The target is an endo-chitosanase from leotiomyceta, and the sequence shown may be one domain of it.

Target sequence: MHVLSTLILSSVGLASAFDVPANLQAIYDAHKSGDCKKTLSSGYDDGTKGTTDMGYCGDIDGVIFLHSTKGAYADMDIDCDGVNRSAGDCANDGSGQDETAFKSEVADYGIEDLDANLHPYVVFGNEGSSPSFMPDEHGMEHLSVMAVVCGGKLHYGIWGDTNGATSTGEASISLAKLCFPNEGITGNSGHGDKDVLYIGFTGTDAVPGSDADWSAKDSKTFEASIKSLGDKLVAGLGGSTDSKVTTGGSAASFVTSAKATTSIKDKSTTSTTKTKTRTLSSTPASTKTGSSCRQD

Starting binder, the first reference: GRPLTPEEREDLAELRAELADLQRRYAEVLAEHAEAERAIAARRDPSEEQQRLDRRLKVTLIVALRYLGKRMVEVRTDIAALQ

Predicted complex (target, then binder):
Amino acid sequence: MHVLSTLILSSVGLASAFDVPANLQAIYDAHKSGDCKKTLSSGYDDGTKGTTDMGYCGDIDGVIFLHSTKGAYADMDIDCDGVNRSAGDCANDGSGQDETAFKSEVADYGIEDLDANLHPYVVFGNEGSSPSFMPDEHGMEHLSVMAVVCGGKLHYGIWGDTNGATSTGEASISLAKLCFPNEGITGNSGHGDKDVLYIGFTGTDAVPGSDADWSAKDSKTFEASIKSLGDKLVAGLGGSTDSKVTTGGSAASFVTSAKATTSIKDKSTTSTTKTKTRTLSSTPASTKTGSSCRQD
Amino acid sequence: GRPLTPEEREDLAELRAELADLQRRYAEVLAEHAEAERAIAARRDPSEEQQRLDRRLKVTLIVALRYLGKRMVEVRTDIAALQ
Repeated sequence: MHVLSTLILSSVGLASAFDVPANLQAIYDAHKSGDCKKTLSSGYDDGTKGTTDMGYCGDIDGVIFLHSTKGAYADMDIDCDGVNRSAGDCANDGSGQDETAFKSEVADYGIEDLDANLHPYVVFGNEGSSPSFMPDEHGMEHLSVMAVVCGGKLHYGIWGDTNGATSTGEASISLAKLCFPNEGITGNSGHGDKDVLYIGFTGTDAVPGSDADWSAKDSKTFEASIKSLGDKLVAGLGGSTDSKVTTGGSAASFVTSAKATTSIKDKSTTSTTKTKTRTLSSTPASTKTGSSCRQD
Repeated sequence: GRPLTPEEREDLAELRAELADLQRRYAEVLAEHAEAERAIAARRDPSEEQQRLDRRLKVTLIVALRYLGKRMVEVRTDIAALQ
């Protein structure tokens, strides 16, 4: 491995570090035109008002990903939340917010909050809306690694924010610029094609913690600090693709390790969860302002 | 400037009412967030489950504040476009 890094640096590699591995490419190809069989939640919009065709798919154990009922993926809208939210190409985003959803947890790593210009992150999950989806109630950890297939390449970010409404397909400007360096990405201008696969990994093993370079001065440095963990997580998906026919031997053998720990026995405690958190399900009032900006 | 049409005056009044409602809701959630932070800071030896619930509550409140803040910016922009 370490010997190979020299090779990559010195030549135009057909095998750049961010090529999509065959197992992940097979997952991408299989769901690009196929249905999600295990829908965790659905009814989210793709950025076009009135659409309800996006959902969270659980077809692959240990993974949650965005998927469209139209047999496609998501776009990439731009998030400019956190520190320095008006800096650089975020300056034209008048709606950026001062805080990401996980600000108080990021502080444990010695920074005030995420910086959308520096930290590649995904906005994942939908809270305070109907429908709603909280990935951490499905086993994703806050600030865990996410894999993103975009522009025919693989990039890594973290689950760094969540949406207060029903929109999907949103990432920090830094992640969008890694994915689409030649598309003129700004706070108001993202990637419109519905071809981005966002993958969240469940379990505490997906959390880079102090191993990530939270104080990095650019997005490539931050991404590099989580790449080893991301590559390990993506390599773990290879068990699914081996079912296709490894010639040898066959087929039947590799599956099963995934489910053992999910036997959470306690549905009887559901009655204690009446924590009346203000889930913001009453946010419908905010939808009427719309676009009817009248002038004249 | 130029006087607004009757339709534009109605639109402006609705936008101003919406902004006032958003500001009130923002202040309420901000107070809830401050109360939650004091309560969390006062806990002694919280269990893992309590810590999880506390993190969940903080996220819920922050997401609410950000949503309301974003709506206020959008509504202020629409108001400015009429003036």

Every structure and every binding outcome described here is computed, not measured.

## Round 1: R55K and R66Q

Both mutations are on the binder's helix 2. In the reference, R55 packs against the target's E105. R66 forms a salt bridge with the target's D161 and hydrogen-bonds to the backbone of E99 and T162. Gain, loss or no change from R55K plus R66Q?

Result: A large predicted gain. K55 now only grazes E105, while Q66 hydrogen-bonds to the target's D81 and D161 and to the backbone of E99, and packs on Q97. The binder also shifts, bringing new contacts from T60, Y67 and V73. A neutral, polar glutamine may suit this mixed pocket, but the two mutations are not separated. Both carry forward into the new reference.

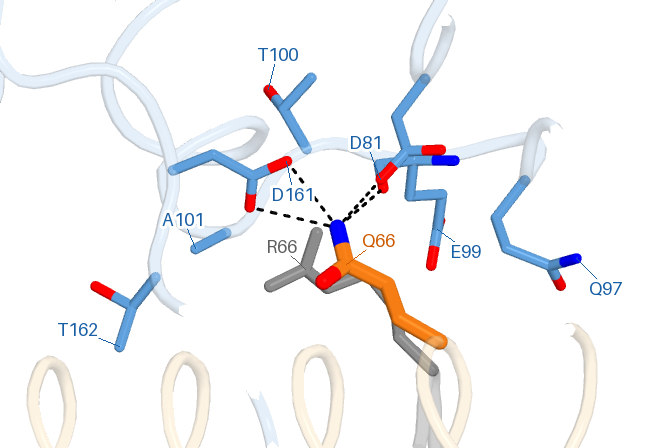
Close-up of R66Q, with the old side chain gray, the new one orange and the target's D81, Q97, E99, T100, A101, D161 and T162 blue. In every panel, a dashed line is a polar contact in that particular model; the description keeps to bonds found in a majority of the models.

## Round 2: A39R, R56K, V59F and V73I

A39, on helix 1, has no steady contact. On helix 2, R56 forms salt bridges with the target's E127 and D136, V59 packs on A101 and F102, and V73 packs on G94 and S95. Tell me whether the variant with all four mutations gains or loses affinity for the target.

Result: It is predicted to lose affinity, by a wide margin. The model finds no reliable placement for the binder, so there are no new contacts to interpret. The added bulk at 59 and 73 may fit poorly, but no single mutation can be blamed. The reference stays.

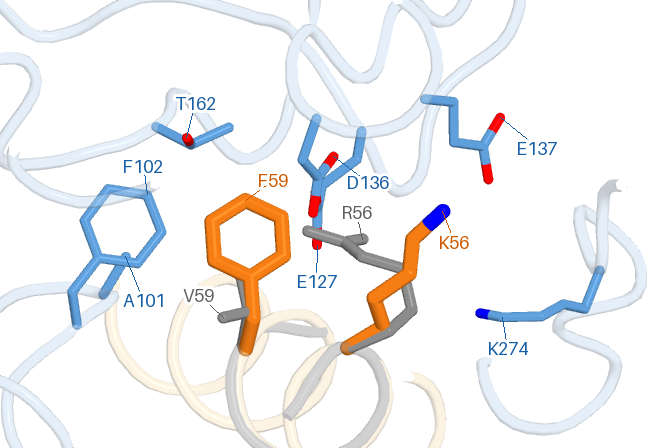
Close-up of V59F and R56K, laid onto the earlier design's pose, with the target's A101, F102, E127, D136, E137, T162 and K274.

## Round 3: L53Q, L57E, Y67W and K70Y

All four are on helix 2. L53 and L57 have no steady contact. Y67 packs on the target's G164 and A165. K70 forms salt bridges with D79 and D81 and packs on S95 and Q97. Say what the four mutations do to the interaction with the target.

Result: Nothing notable; the predicted interaction holds. W67 keeps its predecessor's contacts, as one aromatic ring system replaces another. Y70 keeps only S95 and loses both salt bridges, and the shifted pose also drops T60's hydrogen bond to E127 and I62's packing on E99. The contacts do not explain why these losses cost so little. The reference is unchanged.

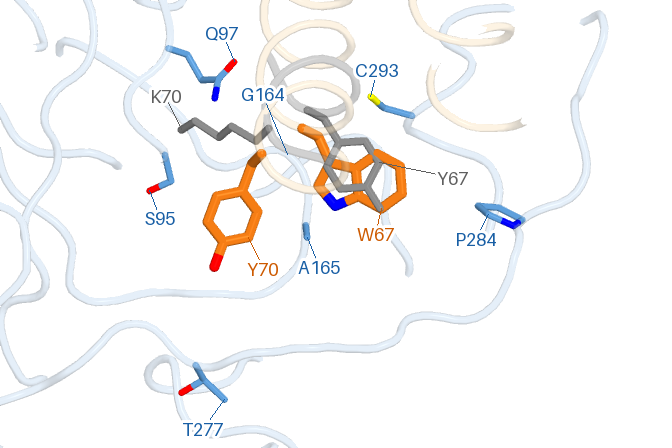
Close-up of Y67W and K70Y, with the target's S95, Q97, G164, A165, T277, P284 and C293.

## Round 4: E18R, E32K, L53R and L57N

On helix 1, E18 hydrogen-bonds to and packs on the target's T289, while E32 has no steady contact. On helix 2, L53 and L57 have none either. Would this variant be a stronger or a weaker candidate for binding the target?

Result: Neither; it is predicted to be about equivalent. None of the four new residues makes a steady contact, and T60's hydrogen bond to E127 disappears as the pose shifts. The T289 contact therefore seems dispensable, at least in this combination. The reference stays.

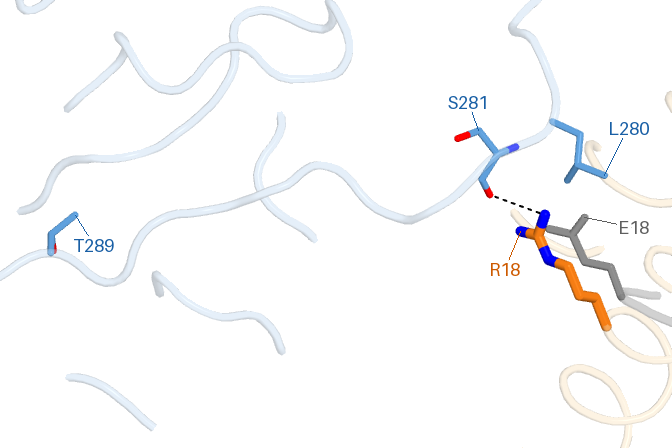
Close-up of E18R, with the target's L280, S281 and T289.

## Round 5: D21E, I62K, Q66Y and V73R

D21, on helix 1, has no steady contact. The rest are on helix 2: I62 packs on the target's E99 and A101, Q66 has the hydrogen bonds and packing described in round 1, and V73 packs on G94 and S95. We would like to know, if possible, whether this variant should be considered a downgrade from the reference.

Result: Yes, a large predicted downgrade. The binder adopts a different pose, and none of the four new residues holds a steady contact. Replacing the small, nonpolar I62 and V73 with long, charged side chains may disfavor the original packing, though the mutations cannot be ranked. The reference stays.

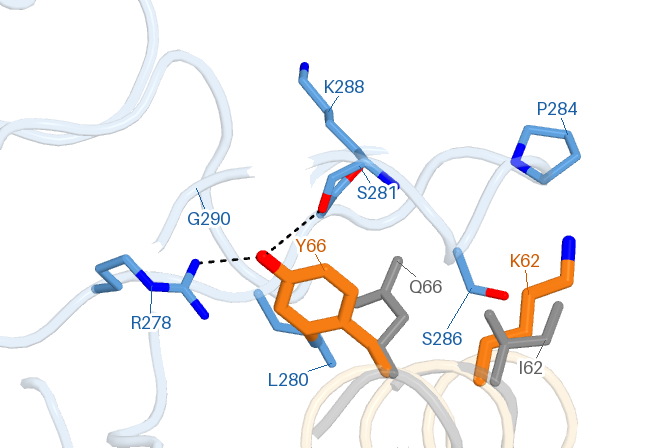
Close-up of Q66Y and I62K, with the old binder laid onto the new pose and the target's R278, L280, S281, P284, S286, K288 and G290.

## Round 6: I62P and G69A

Both sit on helix 2. I62 packs on the target's E99 and A101, and G69 comes only slightly into contact with Q97. Gain, loss or no change from I62P plus G69A?

Result: A large predicted loss. No dependable pose emerges. Proline generally disrupts the middle of a helix, which is a likely reason, although G69A is not tested separately. The reference stays.

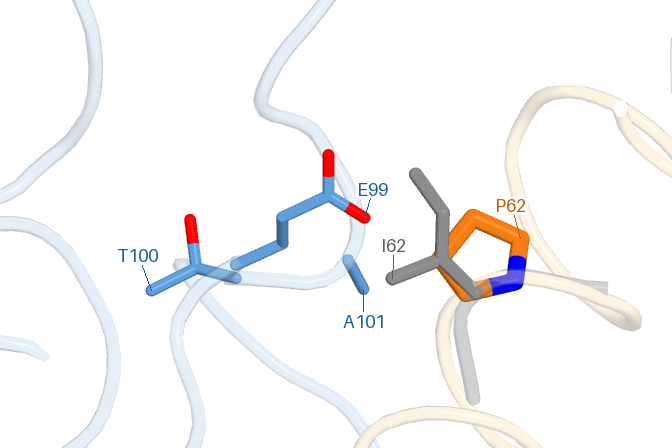
Close-up of I62P, laid onto the earlier design's pose, with the target's E99, T100 and A101.

## Round 7: K58R and I62Y

On helix 2, K58 lies at the edge of contact with the target's S104, and I62 packs on E99 and A101. Tell me whether the variant with K58R and I62Y gains or loses affinity for the target.

Result: It is predicted to lose much of its affinity. R58 does no more than K58 did. Y62 actually gains contacts, hydrogen-bonding to D81, D161 and the backbone of E99, but Q66 loses its own hydrogen bonds to those same three residues. The larger tyrosine may be displacing Q66. The reference stays.

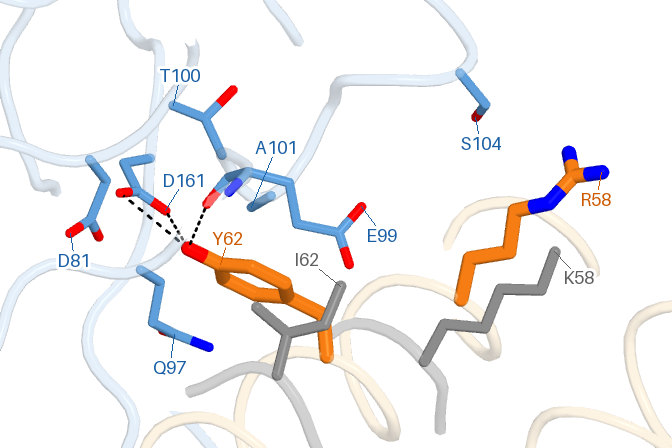
Close-up of I62Y and K58R, with the target's D81, Q97, E99, T100, A101, S104 and D161.

## Round 8: L53E and K55A

On helix 2, L53 has no steady contact and K55 only brushes the target's E105. Say what L53E plus K55A does to the interaction with the target.

Result: Nothing notable; the interaction is predicted to hold. Neither E53 nor A55 makes a steady contact, and the pose shifts. Little was at stake at either position, which probably explains the small effect. The reference stays.

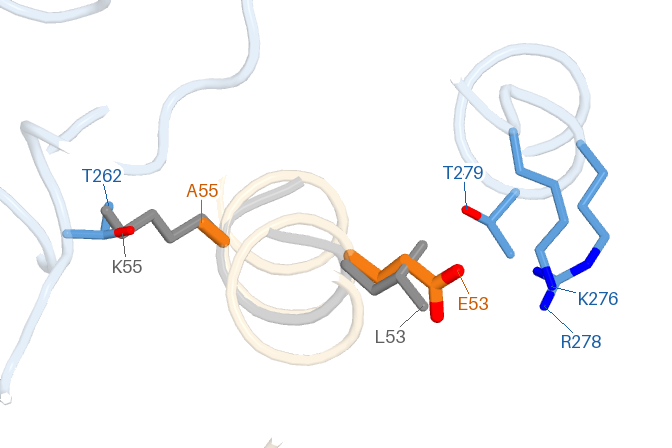
Close-up of L53E and K55A, with the old binder laid onto the new pose and the target's T262, K276, R278 and T279.

## Round 9: D21E, L53A, V63A and V73I

D21, on helix 1, and L53, on helix 2, have no steady contact. Also on helix 2, V63 packs on the target's E127 and T162, and V73 packs on G94 and S95. Would this variant be a stronger or a weaker candidate for binding the target?

Result: Much weaker, by prediction. A63 keeps E127 but loses T162, I73 keeps both of its contacts, and the overall pose is different. Alanine's smaller side chain may leave the V63 site underfilled, but the mutations came together. The reference stays.

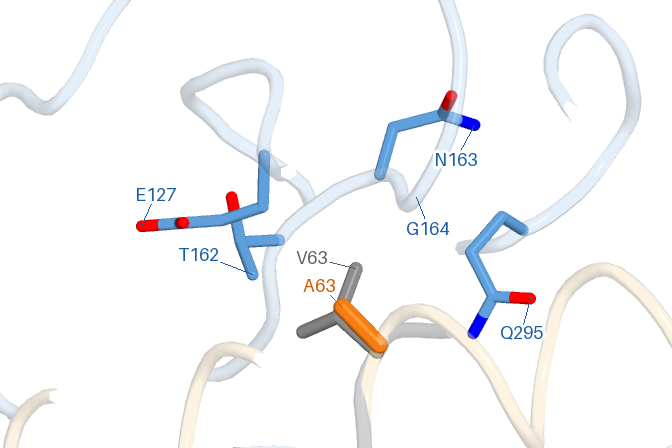
Close-up of V63A, with the old binder laid onto the new pose and the target's E127, T162, N163, G164 and Q295.

## Round 10: R25I, L53A, Q66E and R71H

R25, on helix 1, and L53 and R71, on helix 2, have no steady contact. Q66, on helix 2, hydrogen-bonds to the target's D81, D161 and the backbone of E99. We would like to know, if possible, whether this variant should be considered a downgrade from the reference.

Result: Yes, a large predicted downgrade. E66 still packs on Q97, but its negative charge now sits near D81 and D161, and the hydrogen bonds are gone. Repulsion between like charges is a plausible cause. The reference stays.

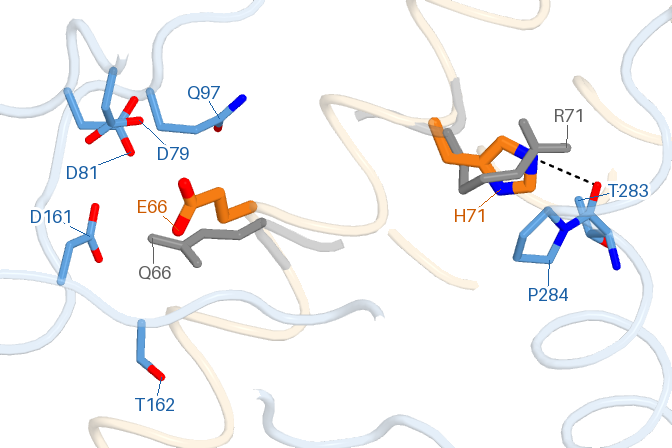
Close-up of Q66E and R71H, with the old binder laid onto the new pose and the target's D79, D81, Q97, D161, T162, T283 and P284.

## Round 11: L53R and I62K

On helix 2, L53 has no steady contact, while I62 packs on the target's E99 and A101. Gain, loss or no change from L53R plus I62K?

Result: A large predicted loss, again without a trustworthy pose. L53R was tolerated in round 4's combination, so suspicion falls on I62K, where a charged lysine replaces a nonpolar side chain. The reference stays.

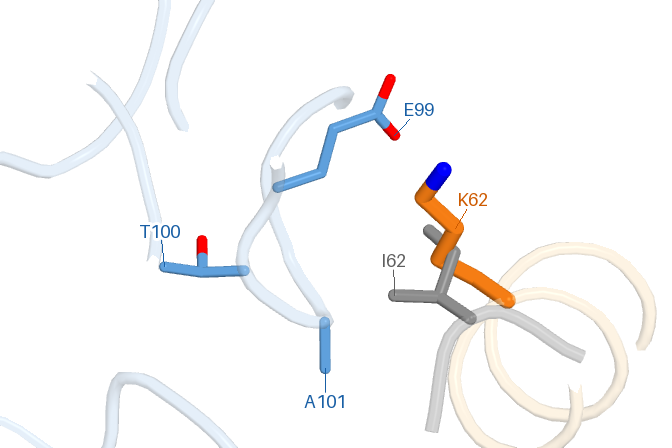
Close-up of I62K, with the target's E99, T100 and A101.

## Round 12: E18A, E32Q, L57F and Q66E

On helix 1, E18 touches the target's T289 and E32 has no steady contact. On helix 2, L57 has none, and Q66 holds its hydrogen bonds to D81, D161 and the backbone of E99. Tell me whether this variant gains or loses affinity for the target.

Result: It is predicted to lose affinity heavily. A18, Q32 and F57 make no steady contact. E66 packs on Q97 but lies close to D79, D81 and D161, so charge repulsion is again the likely problem. The reference stays.

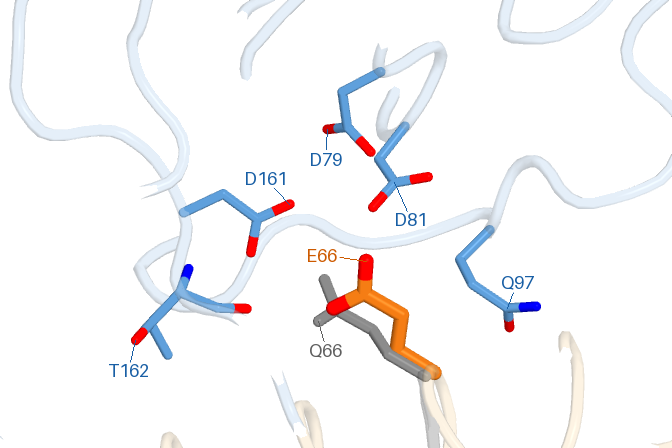
Close-up of Q66E, with the old binder laid onto the new pose and the target's D79, D81, Q97, D161 and T162.

## Round 13: E32S and Q66W

E32, on helix 1, has no steady contact. Q66, on helix 2, has the same hydrogen bonds as before. Say what E32S plus Q66W does to the interaction with the target.

Result: It is predicted to loosen the interaction greatly, and the binder's placement becomes uncertain. Tryptophan is much bulkier than glutamine and may not fit among these polar contacts. The reference stays.

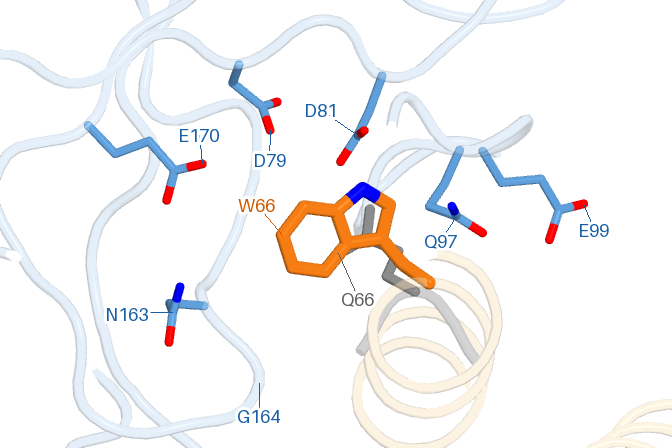
Close-up of Q66W, laid onto the earlier design's pose, with the target's D79, D81, Q97, E99, N163, G164 and E170.

## Round 14: H33Q, D45N, L53E and K58R

H33 on helix 1, D45 in the loop and L53 on helix 2 have no steady contact. K58, on helix 2, just reaches the target's S104. Would this variant be a stronger or a weaker candidate for binding the target?

Result: Stronger, by a plain predicted margin. Q33 now hydrogen-bonds to the target's E99 and R58 packs on S104, while N45 and E53 stay out of steady contact. The two new contacts may explain the gain, but their shares are unknown. All four mutations carry forward.

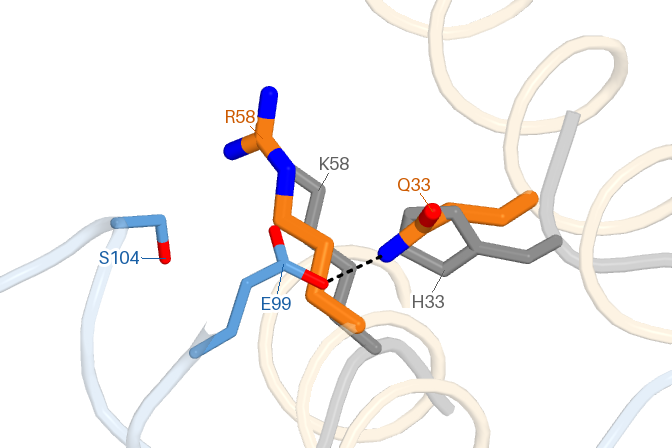
Close-up of K58R and H33Q, with the target's E99 and S104.

## The final design

The round 14 design is the overall best, predicted to be far better than the start. It combines H33Q, D45N, L53E, R55K, K58R and R66Q.

Final binder: GRPLTPEEREDLAELRAELADLQRRYAEVLAEQAEAERAIAARRNPSEEQQREDKRLRVTLIVALQYLGKRMVEVRTDIAALQ

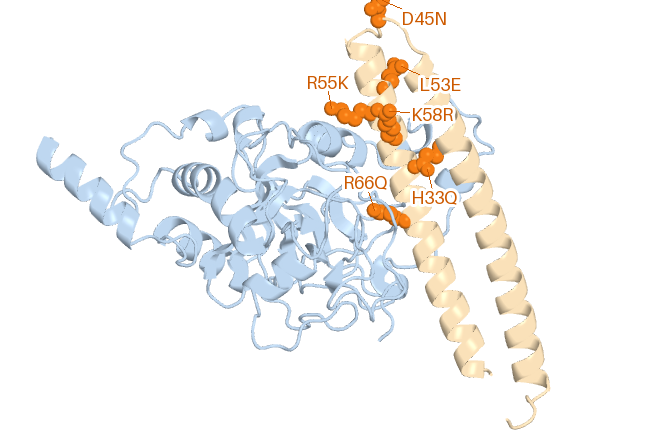
The whole final complex, with the target pale blue, the binder pale orange and the side chains that differ from the start shown as orange spheres.

## What this target wants from a binder

The predictions favor a helix 2 that places small nonpolar side chains between polar and positively charged ones. Position 66 favors glutamine, which hydrogen-bonds to D81, D161 and the backbone of E99. Glutamate, tyrosine and tryptophan there all appear in much weaker variants, always alongside other mutations.

Position 62 favors isoleucine against E99 and A101; avoid lysine, proline and tyrosine. Valines at 59, 63 and 73 are the safer choice, though their replacements were never tested alone. R56 pairs with the acidic E127 and D136, and K70 with D79, D81 and E170. Positive charge suits both sites, yet K70Y was tolerated in one combination.

At the edges, Q33 and R58 are worth keeping. Positions 53 and 55 look forgiving, so they matter less than protecting the center of helix 2.